User: My target is the large ribosomal subunit protein uL18. Where does this nanobody sit on it?

Target: MKTSERQRLRERRKQRVKNHVQRNKEKLRLTVFKTAKHIYAQIINDLEGKTLVAESTLSPGFKQQLQNGGNVKAAQLVGHLLAEKAVQQGIKEVYYDRNGFVYTGRMKALADAVREKGIKF

Starting nanobody: EVQLVESGGGLVQPGRSLTLSCAASGFTVGFYNMGWYRQAPGKQRELVAAINIIGTTYADSVKGRFTISRDNAKNSIYLQMNSLRPEDTALYYCAIYMGGGVDIDNPSYADYWGQGTQVTVSS

Predicted structure:
């Protein structure tokens, strides 16, 4: 892929994400990204440009409880740890940004774990 | 294993430029809050620039002179340092916040650090 074509494809993806975020700008955003071995989650205030809470399968807090970051059980734990921090900050509602991942498996498990702690989305 | 390896430091004259690199392994850059921090002799480690999925943040002292960027294909972040001054002399560190606090100005919340690369700006 040529450099200019790669840039154009990247800009198209960035524009789609930016447009979606702007429609939900007044909500806090739960954004999740995963690889084969790990899952990462943040709750972001887009109006202020700040991350409010974050958790991942690479964090010290996660590693105290589980070693394998690549399965549904790991996604559940990340979701529970993230939501505990979120509840402590009074966060009650978010918008789920899956970053293009399908709502199954680990993505669903993390979302369900966050909802279990009382956060609406 | 999470590793961060800085490079690109050196001795330069005031007004010149340097580019620092931080090669990451054990995780994918682009999602986490990552940043460049610096520590001058006898001083506390301080934020220089940070990058995450939303955008970038700069310390006031470097705004307009330094640019943080990310290359996901190389799994690296960079610090382009232009118009260098003697007060920029410091050991520069790459760091990442993985499950932590929200205050990127507080280095004690960073989860992993590199070993640092020295930048010296003098005549």
């Amino acid at each position: 892929m040529k450099t200019s074509e790669r840039q154009r494809l990247r800009e198209r993806r960035k524009q789609r994400v930016k447009n979606h975020v702007q429609r939900n700008k007044e909500k806090l955003r739960l954004t999740v990204f995963k690889t084969a071995k790990h899952i990462y989650a943040q709750i972001i205030n887009d109006l202020e440009g700040k991350t409010l809470v974050a958790e991942s399968t690479l964090s010290p807090g996660f590693k105290q409880q589980l070693q394998n970051g690549g399965n549904v059980k790991a996604a559940q734990l990340v979701g529970h740890l993230l939501a505990e921090k979120a509840v402590q900050q009074g966060i009650k509602e978010v918008y789920y940004d899956r970053n293009g991942f399908v709502y199954t498996g680990r993505m669903k498990a993390l979302a369900d774990a966050v909802r279990e702690k009382g956060i609406k989305f | 294993e999470v590793q961060l390896v800085e490079s690109g430091g050196g001795l330069v004259q005031p007004g010149r430029s340097l580019t620092l690199s931080c090669a990451a392994s054990g995780f994918t850059v682009g999602f986490y809050n990552m940043g460049w921090y610096r520590q001058a002799p006898g001083k506390q480690r301080e934020l220089v620039a940070a990058i995450n999925i939303i955008g970038t943040t700069y310390a006031d002292s470097v705004k307009g002179r330094f640019t943080i960027s990310r290359d996901n294909a190389k799994n690296s972040i960079y610090l382009q340092m232009n118009s260098l001054r003697p007060e920029d002399t410091a050991l520069y560190y790459c760091a990442i916040y993985m499950g932590g606090g929200v205050d990127i100005d507080n280095p004690s919340y960073a989860d992993y650090w590199g070993q640092g690369t020295q930048v010296t700006v003098s005549s």

Advisor: It is modelled against the target's beta strands and neighboring loops and helices. All structures and binding outcomes here are computed rather than measured. Numbering runs sequentially along each chain, not by an antibody scheme. Each trial is compared with the parent, the best design so far.

User: What does the replacement M98V in CDR3 do?

Advisor: M98 packs against target L58, and its backbone hydrogen-bonds to target S56. Valine underperforms in silico, so methionine stays. The variant cannot be placed reliably, leaving no contacts to explain the result.

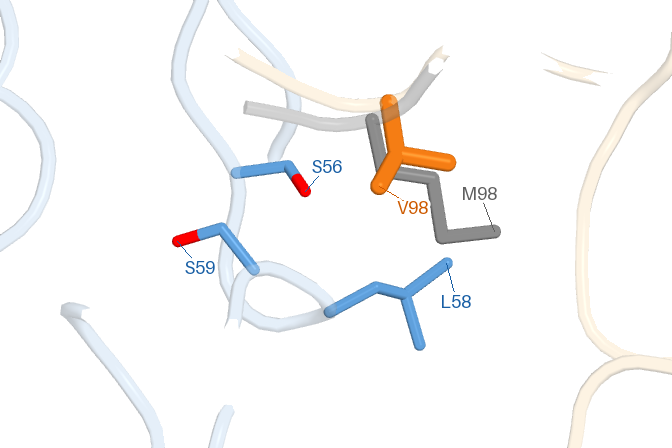
M98V near target S56, L58 and S59, with the old side chain gray, the new one orange and target residues blue. Dashes in these pictures mark polar contacts in a single prediction; the text follows the consensus of the predictions, so the two can differ.

User: And Y32M in CDR1?

Advisor: Y32 touches target Y40 and S56, hydrogen-bonding to the latter. Predicted affinity increases, and M32 enters the parent. It keeps only the contact with target Y40, while binder N33 gains a hydrogen bond to target Q42. A flexible side chain may let the loop settle better.

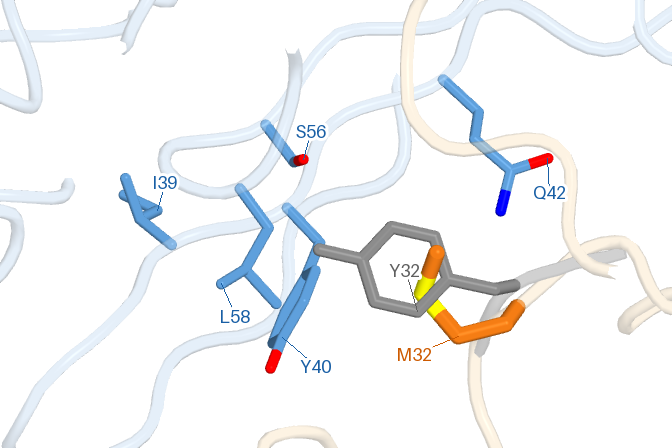
Y32M beside target Y40, Q42 and S56.

User: What about I54G in CDR2?

Advisor: I54 rests against target I44 and G49. The modelled interface deteriorates, and the parent stands. Glycine only grazes target R29, I44 and D46, probably because it has no side chain to cover this patch.

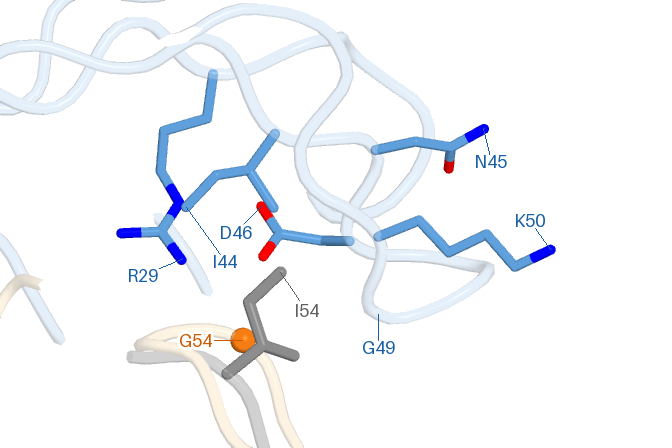
I54G with target R29, I44, D46 and G49.

User: How do N33Y and G99K fare together?

Advisor: N33 hydrogen-bonds to target Q42 and T51, and the G99 backbone to target K85. The pair is computed to be strongly unfavorable and is dropped. No dependable pose emerges. Crowding, or charge repulsion from target K85, is plausible, but neither replacement can be singled out.

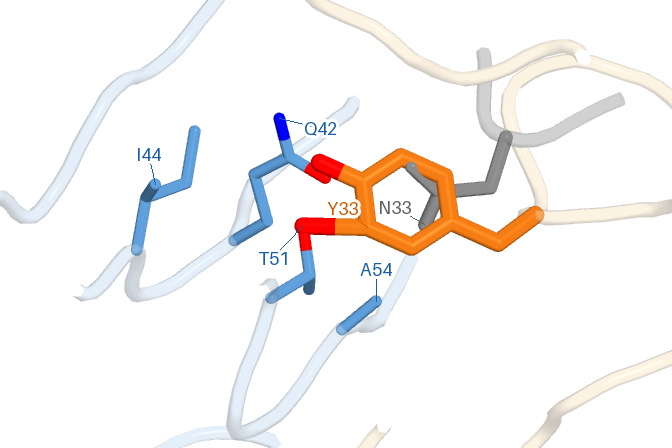
N33Y among target Q42, I44 and T51.

User: And T28P with G100N?

Advisor: T28 in CDR1 contacts target F33, while G100 in CDR3 just brushes target K85. This variant outperforms the parent in silico, and both replacements carry forward. P28 meets target Y40, N100 finds no stable partner, and binder M98 gains a backbone hydrogen bond with target E55. Proline may stiffen CDR1, though this trial cannot apportion credit.

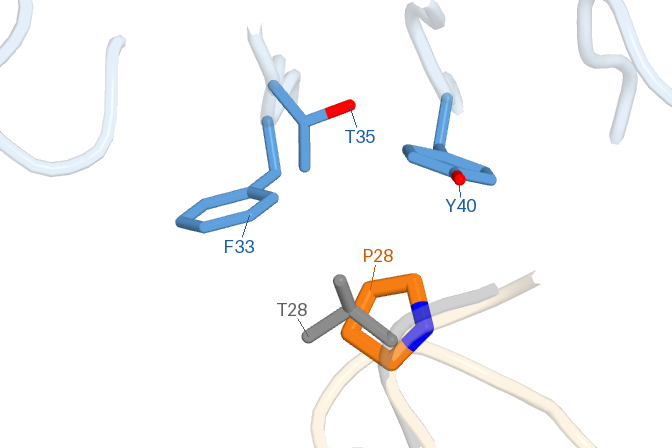
T28P near target F33, T35 and Y40.

User: What happens with N33W and G101Y?

Advisor: N33 bonds to target Q42 and T51, whereas G101 has no lasting contact. The modelled interface improves, making this the parent. W33 bonds only to target T51, and Y101 has no steady partner in this model. Binder P28, M32 and I54 gain packing against target T35, Q42 and K50, respectively, but other contacts vanish, so the cause is unclear.

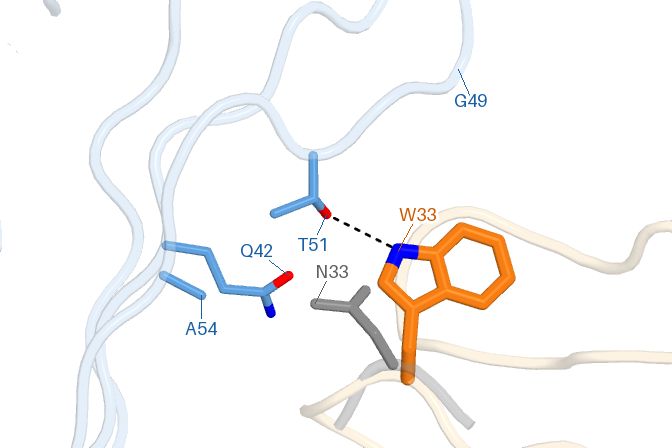
N33W beside target Q42 and T51.

User: How does I54G behave in this parent?

Advisor: Here I54 lies against target I44, G49 and K50. Predicted affinity decreases, so isoleucine stays. Glycine holds no stable contact, again suggesting that this spot needs nonpolar bulk.

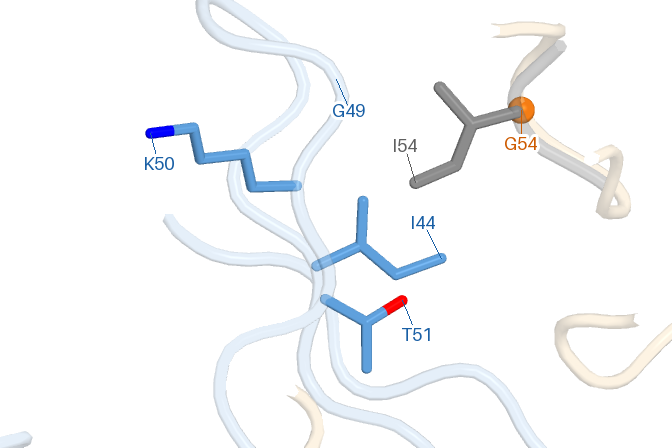
I54G with target I44, G49 and K50.

User: What about the reversal P28T?

Advisor: P28 nestles against target F33, T35 and Y40. Threonine underperforms by a wide margin in silico and is rejected. It yields no reliable pose. This single replacement supports a role for proline, whose ring probably both shapes the loop and suits the two aromatic target residues.

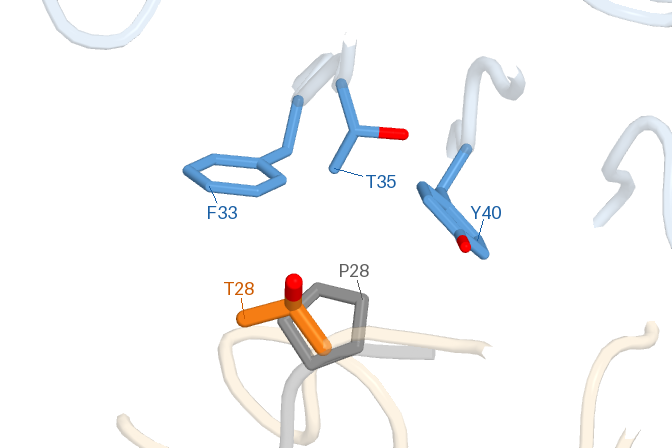
P28T, laid onto the parent's pose, near target F33, T35 and Y40.

User: And the reversal N100G?

Advisor: N100 only skims target A54, P60, G61 and K85. Glycine is computed to be favorable and joins the parent. Its backbone pairs with that of target A54, while binder V102 pairs with the backbone of target L52 and touches target V53. Removing the side chain likely lets CDR3 lie closer along this strand.

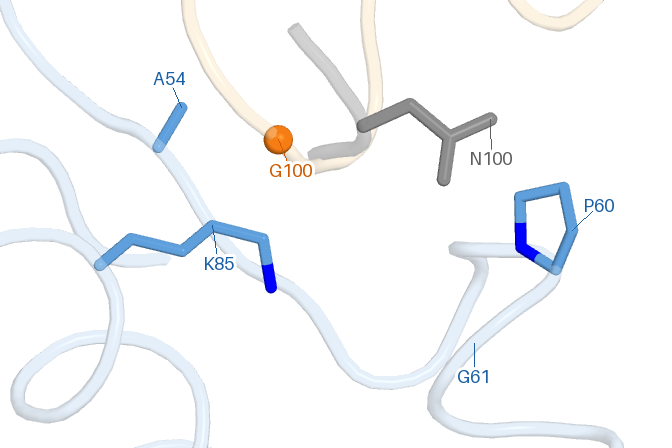
N100G with target A54, P60, G61 and K85.

User: What do F31H and N52E do?

Advisor: F31 packs against target T31, V32, F33, Y40 and Q42, while N52 lightly touches target Q42 and T51. Predicted affinity decreases sharply, and neither is kept. H31 retains a backbone hydrogen bond to target Q42 but packs only against target F33. E52 contacts target K50 and bonds to target T51. Losing phenylalanine's broad hydrophobic contact may be the cause, although the added charge could also matter.

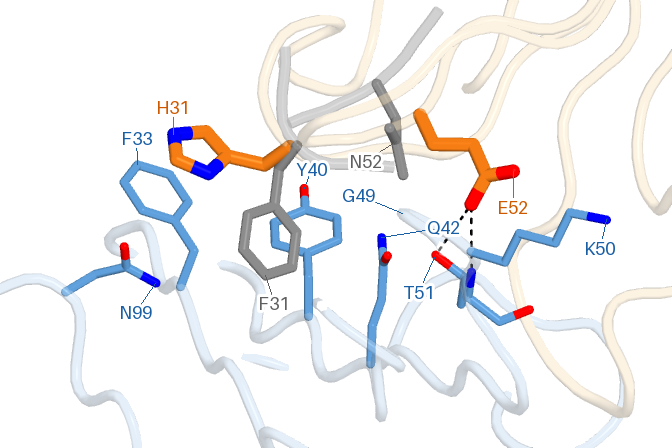
F31H and N52E among target F33, Y40, Q42, K50 and T51.

User: How about N52H with Y101H?

Advisor: N52 has little contact, but Y101 now lies against target V53, K85 and Q89 and hydrogen-bonds to target Q88. Predicted affinity is about unchanged, so the parent remains. H52 bonds to target Q42 and T51, and H101 to target Q89, while binder V102 loses its backbone pairing. Gains and losses may cancel.

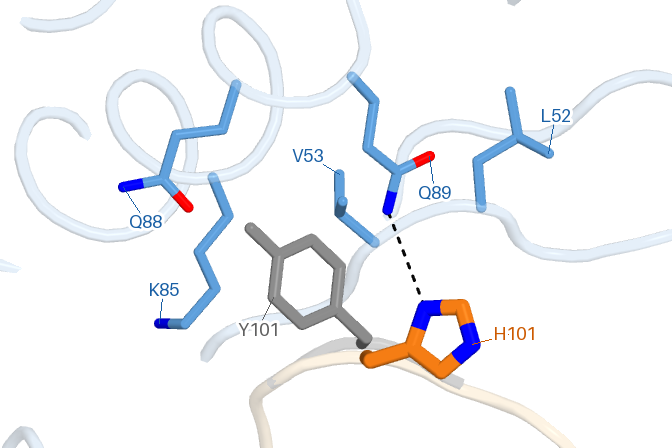
Y101H near target V53, K85, Q88 and Q89.

User: And G30N with W33N?

Advisor: G30 has no regular partner, and W33 touches and hydrogen-bonds to target T51. The modelled interface improves, and both carry forward. N30 makes no steady contact either, but N33 bonds to target Q42 and T51, and binder N52 gains a bond to the backbone of target G49. A small amide may suit this polar patch. However, tryptophan also arrived in a favorable pair, so neither replacement's share is established.

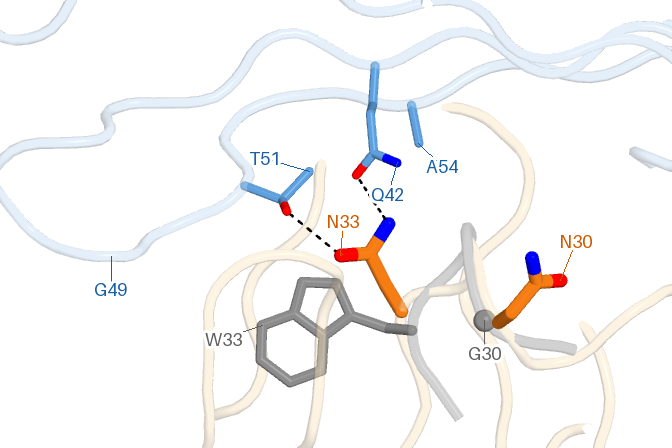
W33N and G30N with target Q42, G49 and T51.

User: What comes of I54Y with Y112I?

Advisor: I54 contacts target I44, D46 and G49. Y112 in CDR3 rests on target P60 and hydrogen-bonds to target K63 and the target's L58 backbone. The modelled interface deteriorates greatly, and the pair is discarded. Y54 touches target R29 and I44 and bonds to target D97, while I112 has no lasting contact. Losing the tyrosine's hydrogen bonds at binder position 112 is a plausible cause, but the larger ring at 54 may contribute.

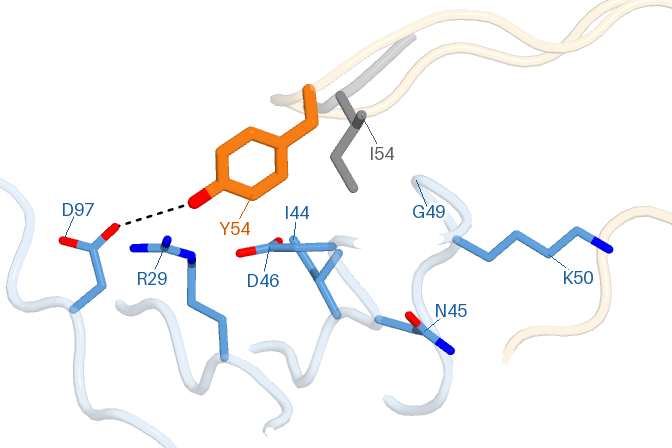
I54Y among target R29, I44, D46 and D97.

User: What about M32Y with M98S?

Advisor: M32 touches target Y40, while M98 pairs with the backbone of target S56 and packs against target L58 and S59. The combination underperforms in silico, so both methionines stay. Y32 reaches target Y40, S56 and L58, and S98 keeps methionine's partners. However, binder P28, V102 and Y112 each lose a packing contact, suggesting a shifted fit.

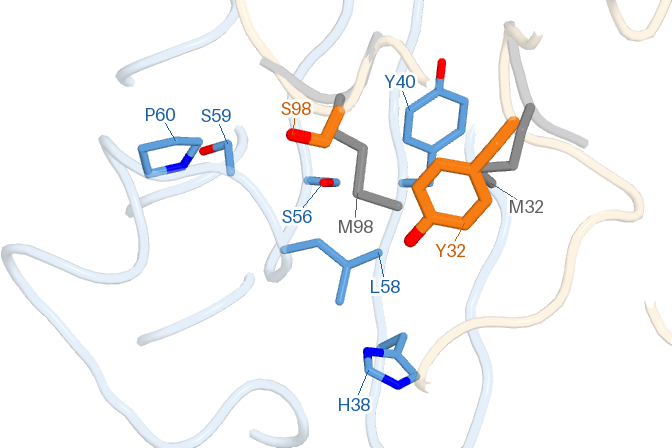
M98S and M32Y near target Y40, S56, L58 and S59.

User: And M98S alone?

Advisor: M98 starts with those same partners, target S56, L58 and S59. Serine is computed to be unfavorable and is not kept. The partners persist and binder F27 gains contact with target L58, but binder Y112 loses its packing against target P60. The contacts explain little, though the valine and serine results together suggest that a longer nonpolar side chain fits better.

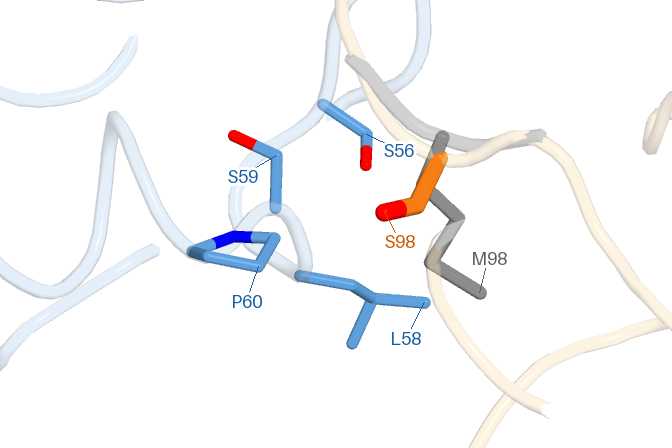
M98S beside target S56, L58, S59 and P60.

User: Which design ranks highest overall?

Advisor: The current parent, which differs from the start by T28P, G30N, Y32M and G101Y. It far outperforms the start in silico, and its interface is predicted with confidence.

Final nanobody: EVQLVESGGGLVQPGRSLTLSCAASGFPVNFMNMGWYRQAPGKQRELVAAINIIGTTYADSVKGRFTISRDNAKNSIYLQMNSLRPEDTALYYCAIYMGGYVDIDNPSYADYWGQGTQVTVSS

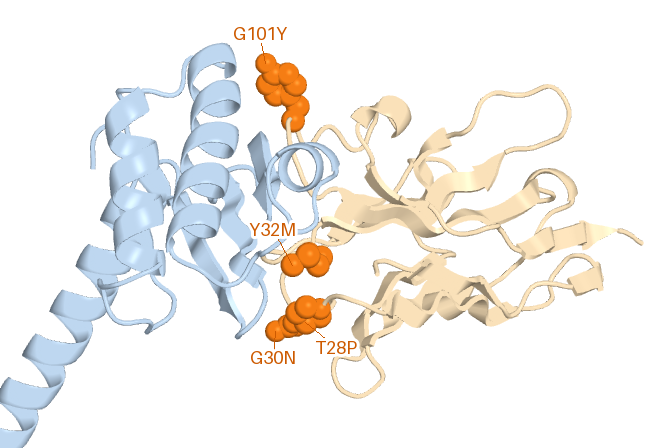
The whole final complex, with the target pale blue, the binder pale orange and side chains that differ from the start as orange spheres.

User: What does this target want from a binder?

Advisor: In CDR1, the predictions favor nonpolar packing around target Y40, with rigid proline at binder position 28, flexible methionine at 32 and probably phenylalanine at 31. In CDR2, they favor isoleucine at 54 against target I44. Asparagines at binder positions 33 and 52 supply hydrogen bonds around target T51, though alternatives appear tolerated.

In CDR3, they favor methionine at 98 and glycine at 100, which join V102 in pairing with the target's backbone. Binder tyrosines at 101 and 112 add packing and hydrogen bonds to nearby helices, although neither is tested alone.

The predictions argue against threonine at binder position 28, glycine at 54, valine or serine at 98 and asparagine at 100. They also strongly disfavor N33Y with G99K, F31H with N52E, and I54Y with Y112I, each judged only as a pair.